Tuning a nanobody against YbeY

The target is the endoribonuclease YbeY from the Parcubacteria group: MPPFTLSTTIKNYPKQIPYETIKNDILGKRYSLSFTLVGKNRAQKINQTTRKKDYAPNVLSFPLDINCGEIVLCPEVARPEAKDFSLTKDGYIAFLFIHGLLHLKGYDHGDTMEKLERRYVSKYSLV

The starting nanobody is: QVQLQESGGGLVQPGGSLRLSCAASGRLDSVIAMSWFRQAPGKEREFVATASVITGRTFYADSVQGRFTVSRDNAKNTVYLQMNSLKPEDTAVYYCAILKQVGEYRSQGYWGQGTQVTVSS

Structure prediction before any mutation:
Amino acid sequence: MPPFTLSTTIKNYPKQIPYETIKNDILGKRYSLSFTLVGKNRAQKINQTTRKKDYAPNVLSFPLDINCGEIVLCPEVARPEAKDFSLTKDGYIAFLFIHGLLHLKGYDHGDTMEKLERRYVSKYSLV
Amino acid sequence: QVQLQESGGGLVQPGGSLRLSCAASGRLDSVIAMSWFRQAPGKEREFVATASVITGRTFYADSVQGRFTVSRDNAKNTVYLQMNSLKPEDTAVYYCAILKQVGEYRSQGYWGQGTQVTVSS
């Protein structure tokens, strides 16, 4: 089982972000992650079929088993939101990836998760 | 309500093949994965394989990688497990499972009754 797979239907995404390294740091090397980058229409369709919501989300996480899961991220939705979080477009995409990994690890929104997000953003110099 | 109907188990010699099927019916909204697990006598239930409904990607336990193939027929809501090069240690009750998304970050599993696979001379 490959420990990390990146798949994309889009060309424009930040390729310099060390996705596998960050995934291994948060979930461990034994966890198998499928990371998929999609456009707005695909993101909306996934949200409709899995959560019954009619908007295109910036990121979705799906735990499939104790040691495997999926993250689906939509850069087209994410990039315009970056300024609201005082991050670059690439930095915000990395932040959302970290956010998705922490949910797969079992964290819910709250102080602990926010501290971890800040720590990983700082560790990987994401701006 | 979700119903899962497994079939295809049986007795086979080492090196042989079997194909398991599992048809899902009932309330299938928000299904994110269809999976196989197994439980050998005296052991904990263990993961075998899963197929993502979202991306179509497949995941396998190390012990079956390269020998087993999980696949789906989306029109029939059916998952298959093709088992090749079977070994005595593959002897177990095989369970079909589906995962449904519940809320934003959680899932819930639904299980079939299981089908026996016995690999013996």

The site centers on a YbeY strand carrying F62, P63 and L64, which forms a largely hydrophobic patch with helix residues I46 and T50. Around it lie the target's polar R51, K52, K53, D65 and E70, and its histidines H103 and H109. All three CDR loops of the nanobody make contact, as does some framework. Numbering is sequential along each chain, not by an antibody scheme. Every structure and binding outcome here is computed, not measured.

What does I32N/I54L/Y105F do to the starting design? The mutant ranks far lower. Originally, I32 in CDR1 rests against target T50, F62 and L64, I54 in CDR2 against target I46 and F62, and Y105 in CDR3 hydrogen-bonds to target H103. The mutant cannot be placed reliably, so its contacts are unknown. A polar asparagine on the hydrophobic patch is a plausible cause, but no edit is isolated.

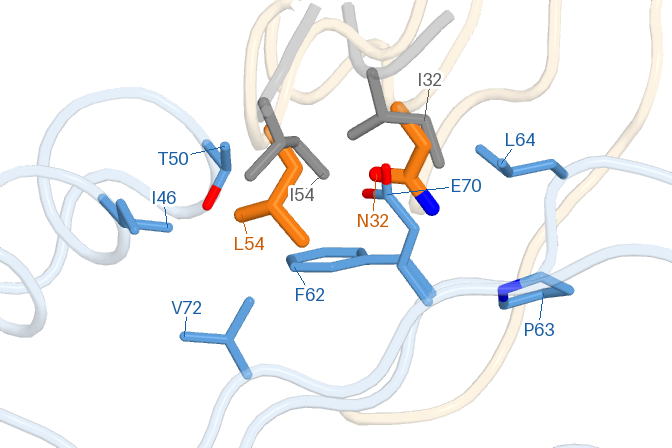
I54L and I32N near target I46, F62 and L64, with old side chains gray, new ones orange and target residues blue. Each close-up shows one of several predicted models, with close polar atoms joined by dashes; the description keeps to bonds found in a majority of the models.

How does Y105H fare alone? It ranks about level with the start, which remains the incumbent, or best design so far. Histidine keeps the hydrogen bond and contact with target H103, gives up target H109 and adds a hydrogen bond to target S61. One polar ring seems able to stand in for another here.

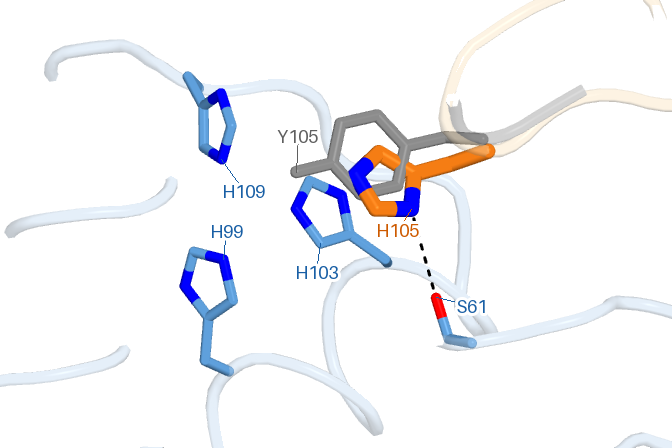
Y105H beside target S61, H103 and H109.

What about S30M/S52V/Y105R? Computed binding drops sharply, and no dependable pose emerges. Each replaced residue made a hydrogen bond: S30 in CDR1 to the backbone of target T50, S52 in CDR2 to target E70, and Y105 to target H103. Methionine and valine lack serine's hydroxyl, which may matter, though the arginine could also contribute.

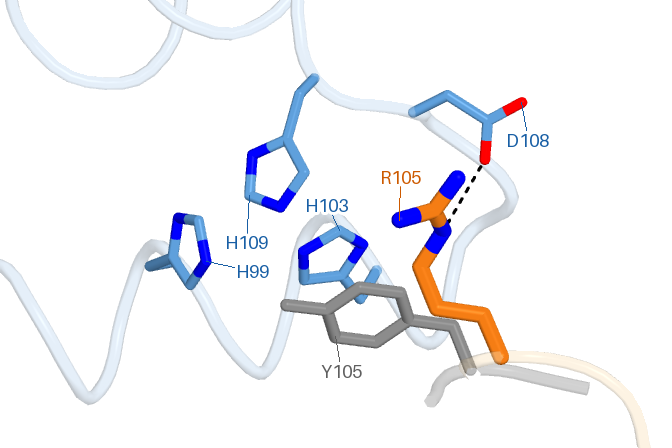
Y105R beside target H103, D108 and H109.

What happens with S52K? This mutant is predicted to bind far worse, and its placement is uncertain. Lysine might look like a natural partner for the target's acidic E70, but the small serine already reaches that residue. There is probably too little room for a long side chain.

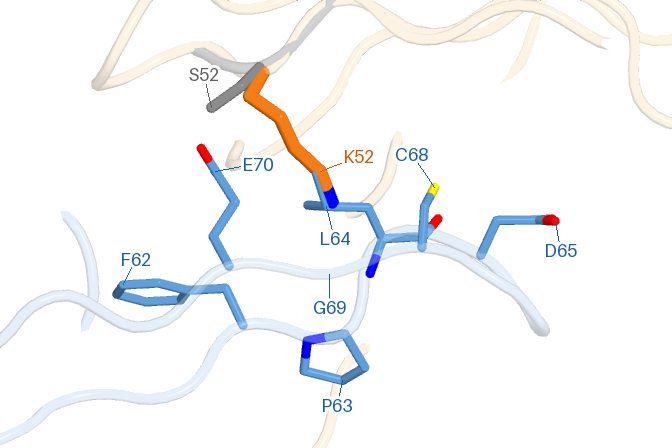
S52K laid onto the earlier design's pose, near target L64, C68 and E70.

What does G109Y do in CDR3? It ranks higher and becomes the incumbent. Glycine had no consistent contact with YbeY, whereas tyrosine hydrogen-bonds to the backbone of target L64. As a lone edit it earns the credit, probably because a large side chain extends the interface to a stretch of strand that glycine cannot reach.

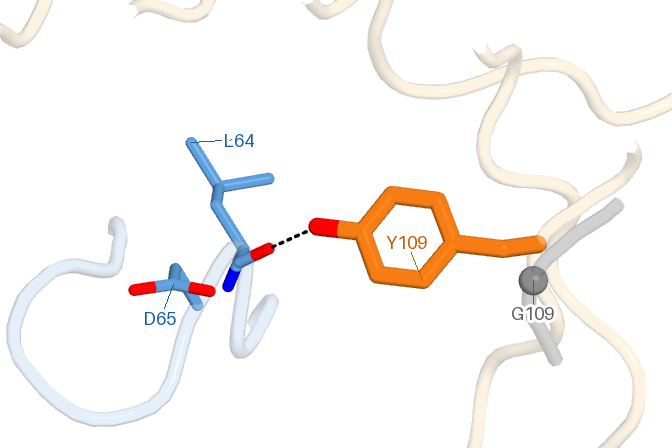
G109Y beside target L64 and D65.

With Y109 in place, how does D29F/A33G/Q101L compare? The predicted effect is roughly neutral, and the edits are not kept. In CDR1, F29 trades a salt bridge with target K52 for packing against target T50 and K52, while position 33 still only grazes target L64. In CDR3, L101 adds target R51 and F62 to the T50 contact that glutamine had. Binder I32 loses target T50, however, so gains and losses may cancel.

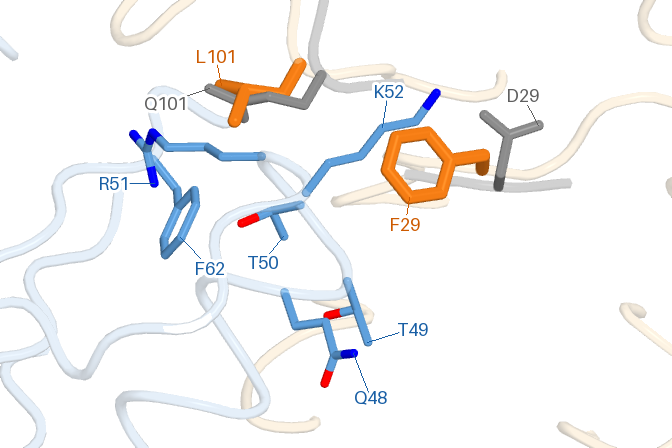
D29F and Q101L among target T50, R51, K52 and F62.

Where does I32N/I54N/Y105R land? It scores far below the incumbent, with no trustworthy pose. Both isoleucines lay against target T50 and F62, and the tyrosine against target H103 and H109. Putting two amides over the central patch probably removes much of its nonpolar cover, although the loss of the ring cannot be judged separately.

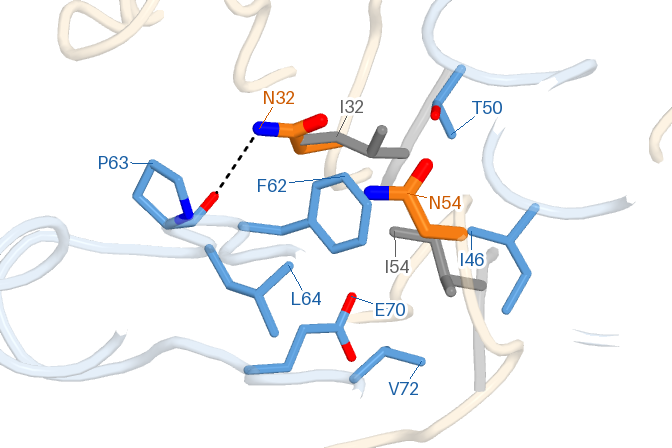
I54N and I32N near target I46, T50, F62 and L64.

And I32L/I54V/Q101E? This mutant also ranks far lower. Binder L32 keeps target T50 and F62 but loses L64. Binder V54 keeps target I46 and F62 but loses T50 and a backbone hydrogen bond to R42. The new E101 forms a salt bridge with target R51 while binder E104 loses its own, suggesting that one acid merely displaces another. Either altered packing or that competition could be responsible.

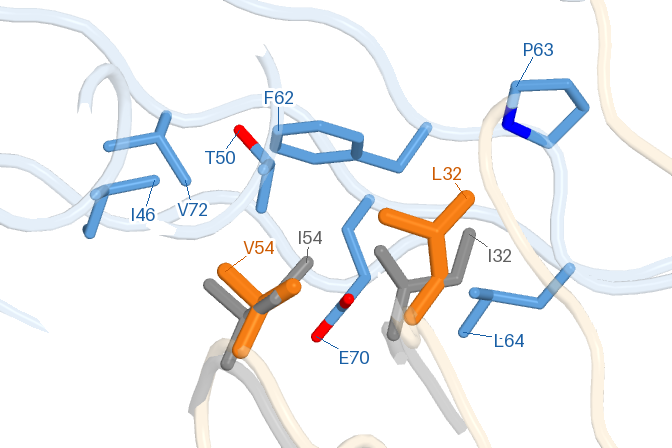
I54V and I32L against target I46, T50, F62 and L64.

What is the effect of S52R? The predicted effect is strongly negative, and the nanobody has no well-defined position. Arginine could in principle pair with target E70, the serine's hydrogen-bond partner. That it fares like lysine suggests that fit matters more here than complementary charge.

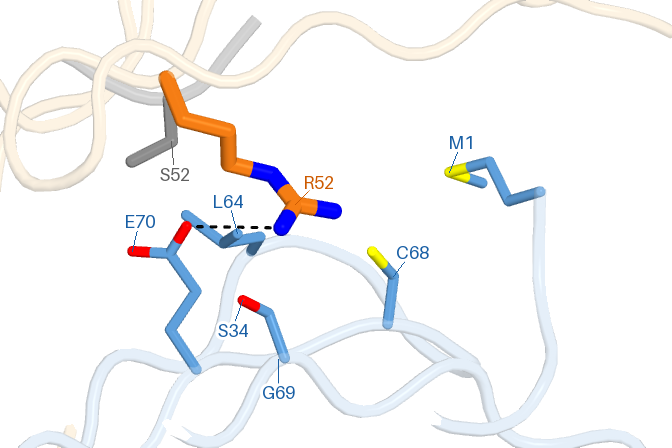
S52R near target S34, L64, C68 and E70.

How does D29F/I54V/L99V perform? Computed binding goes up, and all three edits carry forward. F29 replaces the salt bridge to target K52 with packing, plausibly along the lysine's hydrocarbon stem. V54 retains target I46 and F62, while V99 in CDR3 draws back from target L64. Meanwhile, binder I32 gains target P63, binder A33 meets target L64, and binder Q101 hydrogen-bonds to the backbone of target S61. Smaller side chains may let the loops settle toward the strand, at the cost of contact with target T50.

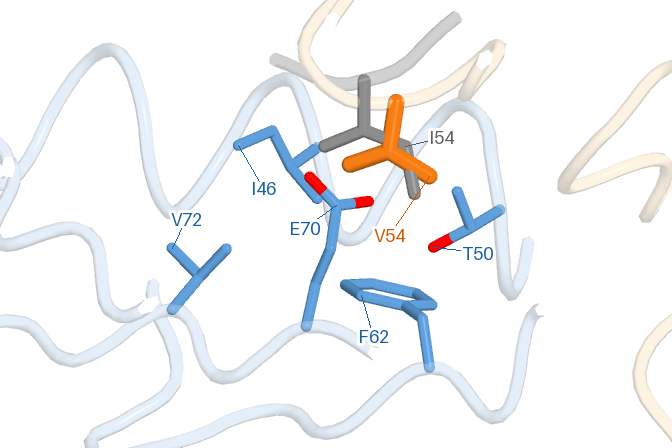
I54V beside target I46, T50 and F62.

What comes of F29E/V54N/Y109H? It ranks about the same, so the incumbent stays. E29 still lies against target K52, and N54 keeps target I46 and F62 while restoring the backbone hydrogen bond to target R42. The new histidine loses tyrosine's hydrogen bond to target D65 and only brushes the strand. Asparagine is thus tolerable at 54 in this setting, which shifts suspicion for I32N/I54N/Y105R toward its other edits.

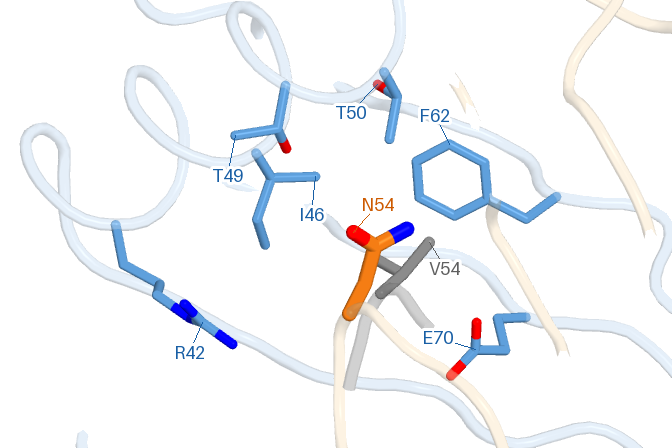
V54N beside target R42, I46 and F62.

Does R57H/V99A/Q101F move the ranking? Hardly at all, and it is set aside. In CDR2, H57 preserves arginine's hydrogen bonds to target S7 and S34, while A99 is as marginal to the interface as valine was. F101 spreads across target T50, R51, S61, F62 and P63 but gives up the bond to the S61 backbone. Binder E104 also loses target H103 and H109, which may offset the broader packing.

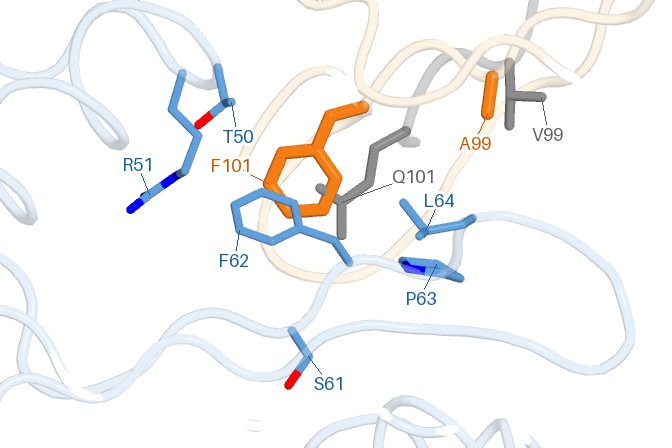
Q101F and V99A near target R51, S61, F62, P63 and L64.

What does S30N/Q101L/Q108E bring? The mutant is predicted to bind better and takes over as incumbent. L101 exchanges glutamine's contacts with target S61 and P63 for packing against target T50, R51 and F62, a reasonable setting for a nonpolar side chain. N30 stays peripheral, and CDR3 position 108 still has no stable contact. Nearby, binder R106 gains a salt bridge to target D108, binder S107 meets target P63, and binder Y109 bonds to the backbone of target L64. A shift across CDR3 may explain the gain, which cannot be assigned to any one edit.

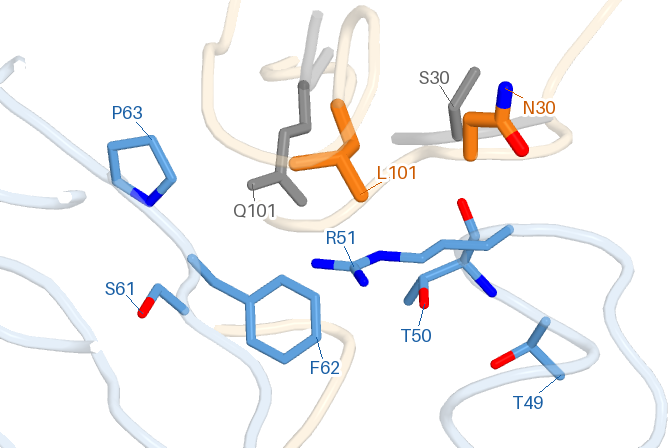
Q101L and S30N near target T49, T50, R51 and F62.

How about F29L/L101Y/Y105W? It scores below the incumbent. Each edited position gives something up: L29 has little hold on target K52, Y101 keeps target R51 and F62 but loses T50, and W105 keeps target H103 but loses H109. The larger side chains at 101 and 105 seem to fit less closely despite their extra surface.

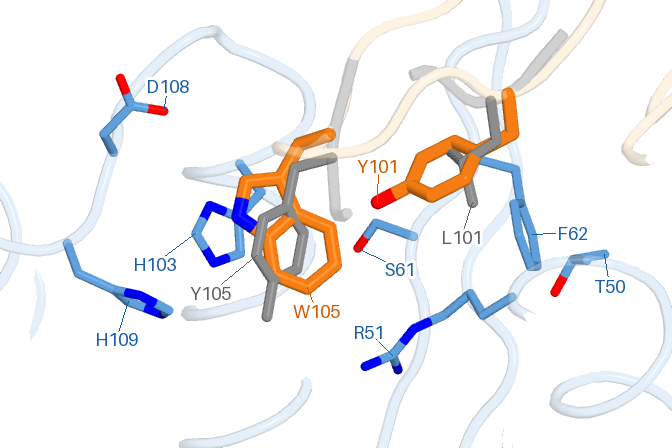
Y105W and L101Y among target T50, R51, F62, H103 and H109.

What follows from N30D/V99I/S107L? Computed binding falls steeply. D30 gains a salt bridge with target K52, and I99 remains at the fringe. In CDR3, L107 lies against target P63 and L64 but cannot make serine's hydrogen bond to the P63 backbone. Binder Y109 also loses its bond to the backbone of target L64, and binder L101 loses target T50. The new contacts apparently do not repay the weaker hydrogen bonding along the strand.

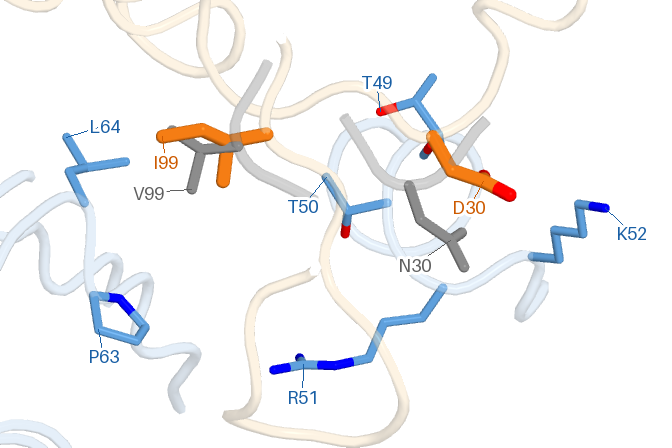
N30D and V99I near target T50, K52, P63 and L64.

Where does F29L/V54W/Y105R rank? It comes in far lower than the incumbent. L29 again loosens the contact with target K52. W54 reaches target R42, I46, T49 and T50 but leaves F62, perhaps because it is too bulky for valine's place. R105 loses target H109 and forms a salt bridge with target D108, while binder R106 loses that same partner, so the added charge seems to buy little.

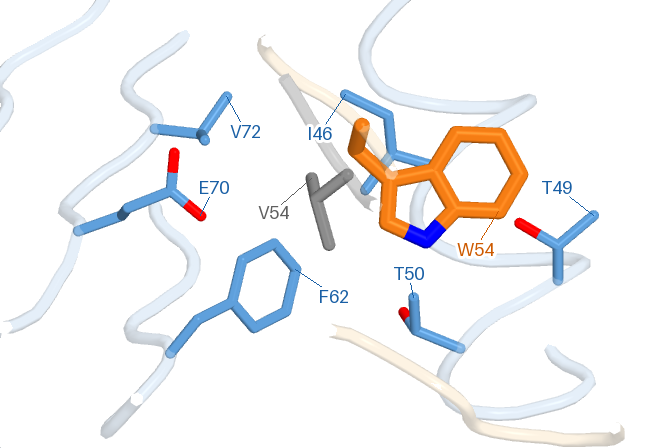
V54W beside target I46, T49, T50 and F62.

The best design overall is therefore the incumbent, carrying D29F/S30N/I54V/L99V/Q101L/Q108E/G109Y. It ranks far higher than the start, and its interface is predicted with confidence.

Its sequence is: QVQLQESGGGLVQPGGSLRLSCAASGRLFNVIAMSWFRQAPGKEREFVATASVVTGRTFYADSVQGRFTVSRDNAKNTVYLQMNSLKPEDTAVYYCAIVKLVGEYRSEYYWGQGTQVTVSS

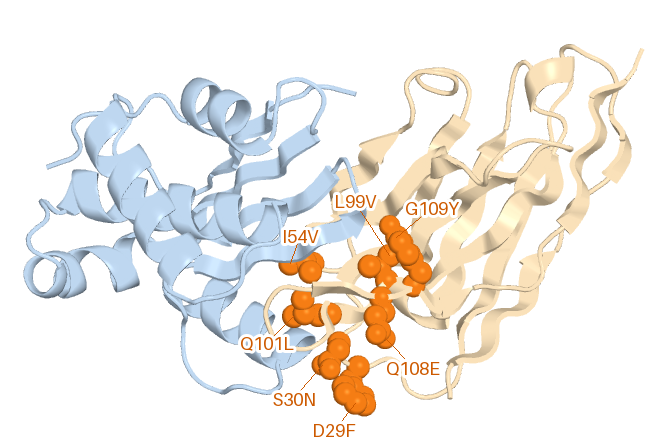
The whole final complex, with YbeY pale blue, the nanobody pale orange and side chains that differ from the start as orange spheres.

What does YbeY want from a binder? The predictions favor moderately sized nonpolar side chains around target F62, supplied by binder I32, V54 and L101. Positions 54 and 101 accept some variety, whereas every mutant that replaces I32 ranks far lower, though always with other edits present. They also favor a small hydrogen-bonding residue at binder 52, joining binder T55 at target E70, with binder F59 covering the neighboring strands.

At the rim, the favored design has binder S107 and Y109 hydrogen-bonding to the target backbone at P63 and L64, with G109Y the only gain traced to a single edit. Tyrosine or histidine at binder 105 suits target H103, binder F29 lies against target K52, and binder E104 and R106 pair with target K53 and D108, respectively.

The predictions argue most directly against long basic side chains at binder 52. More tentatively, since the edits came in groups, they disfavor tryptophan at 54, leucine at 107, and new charges that take over a neighbor's salt bridge.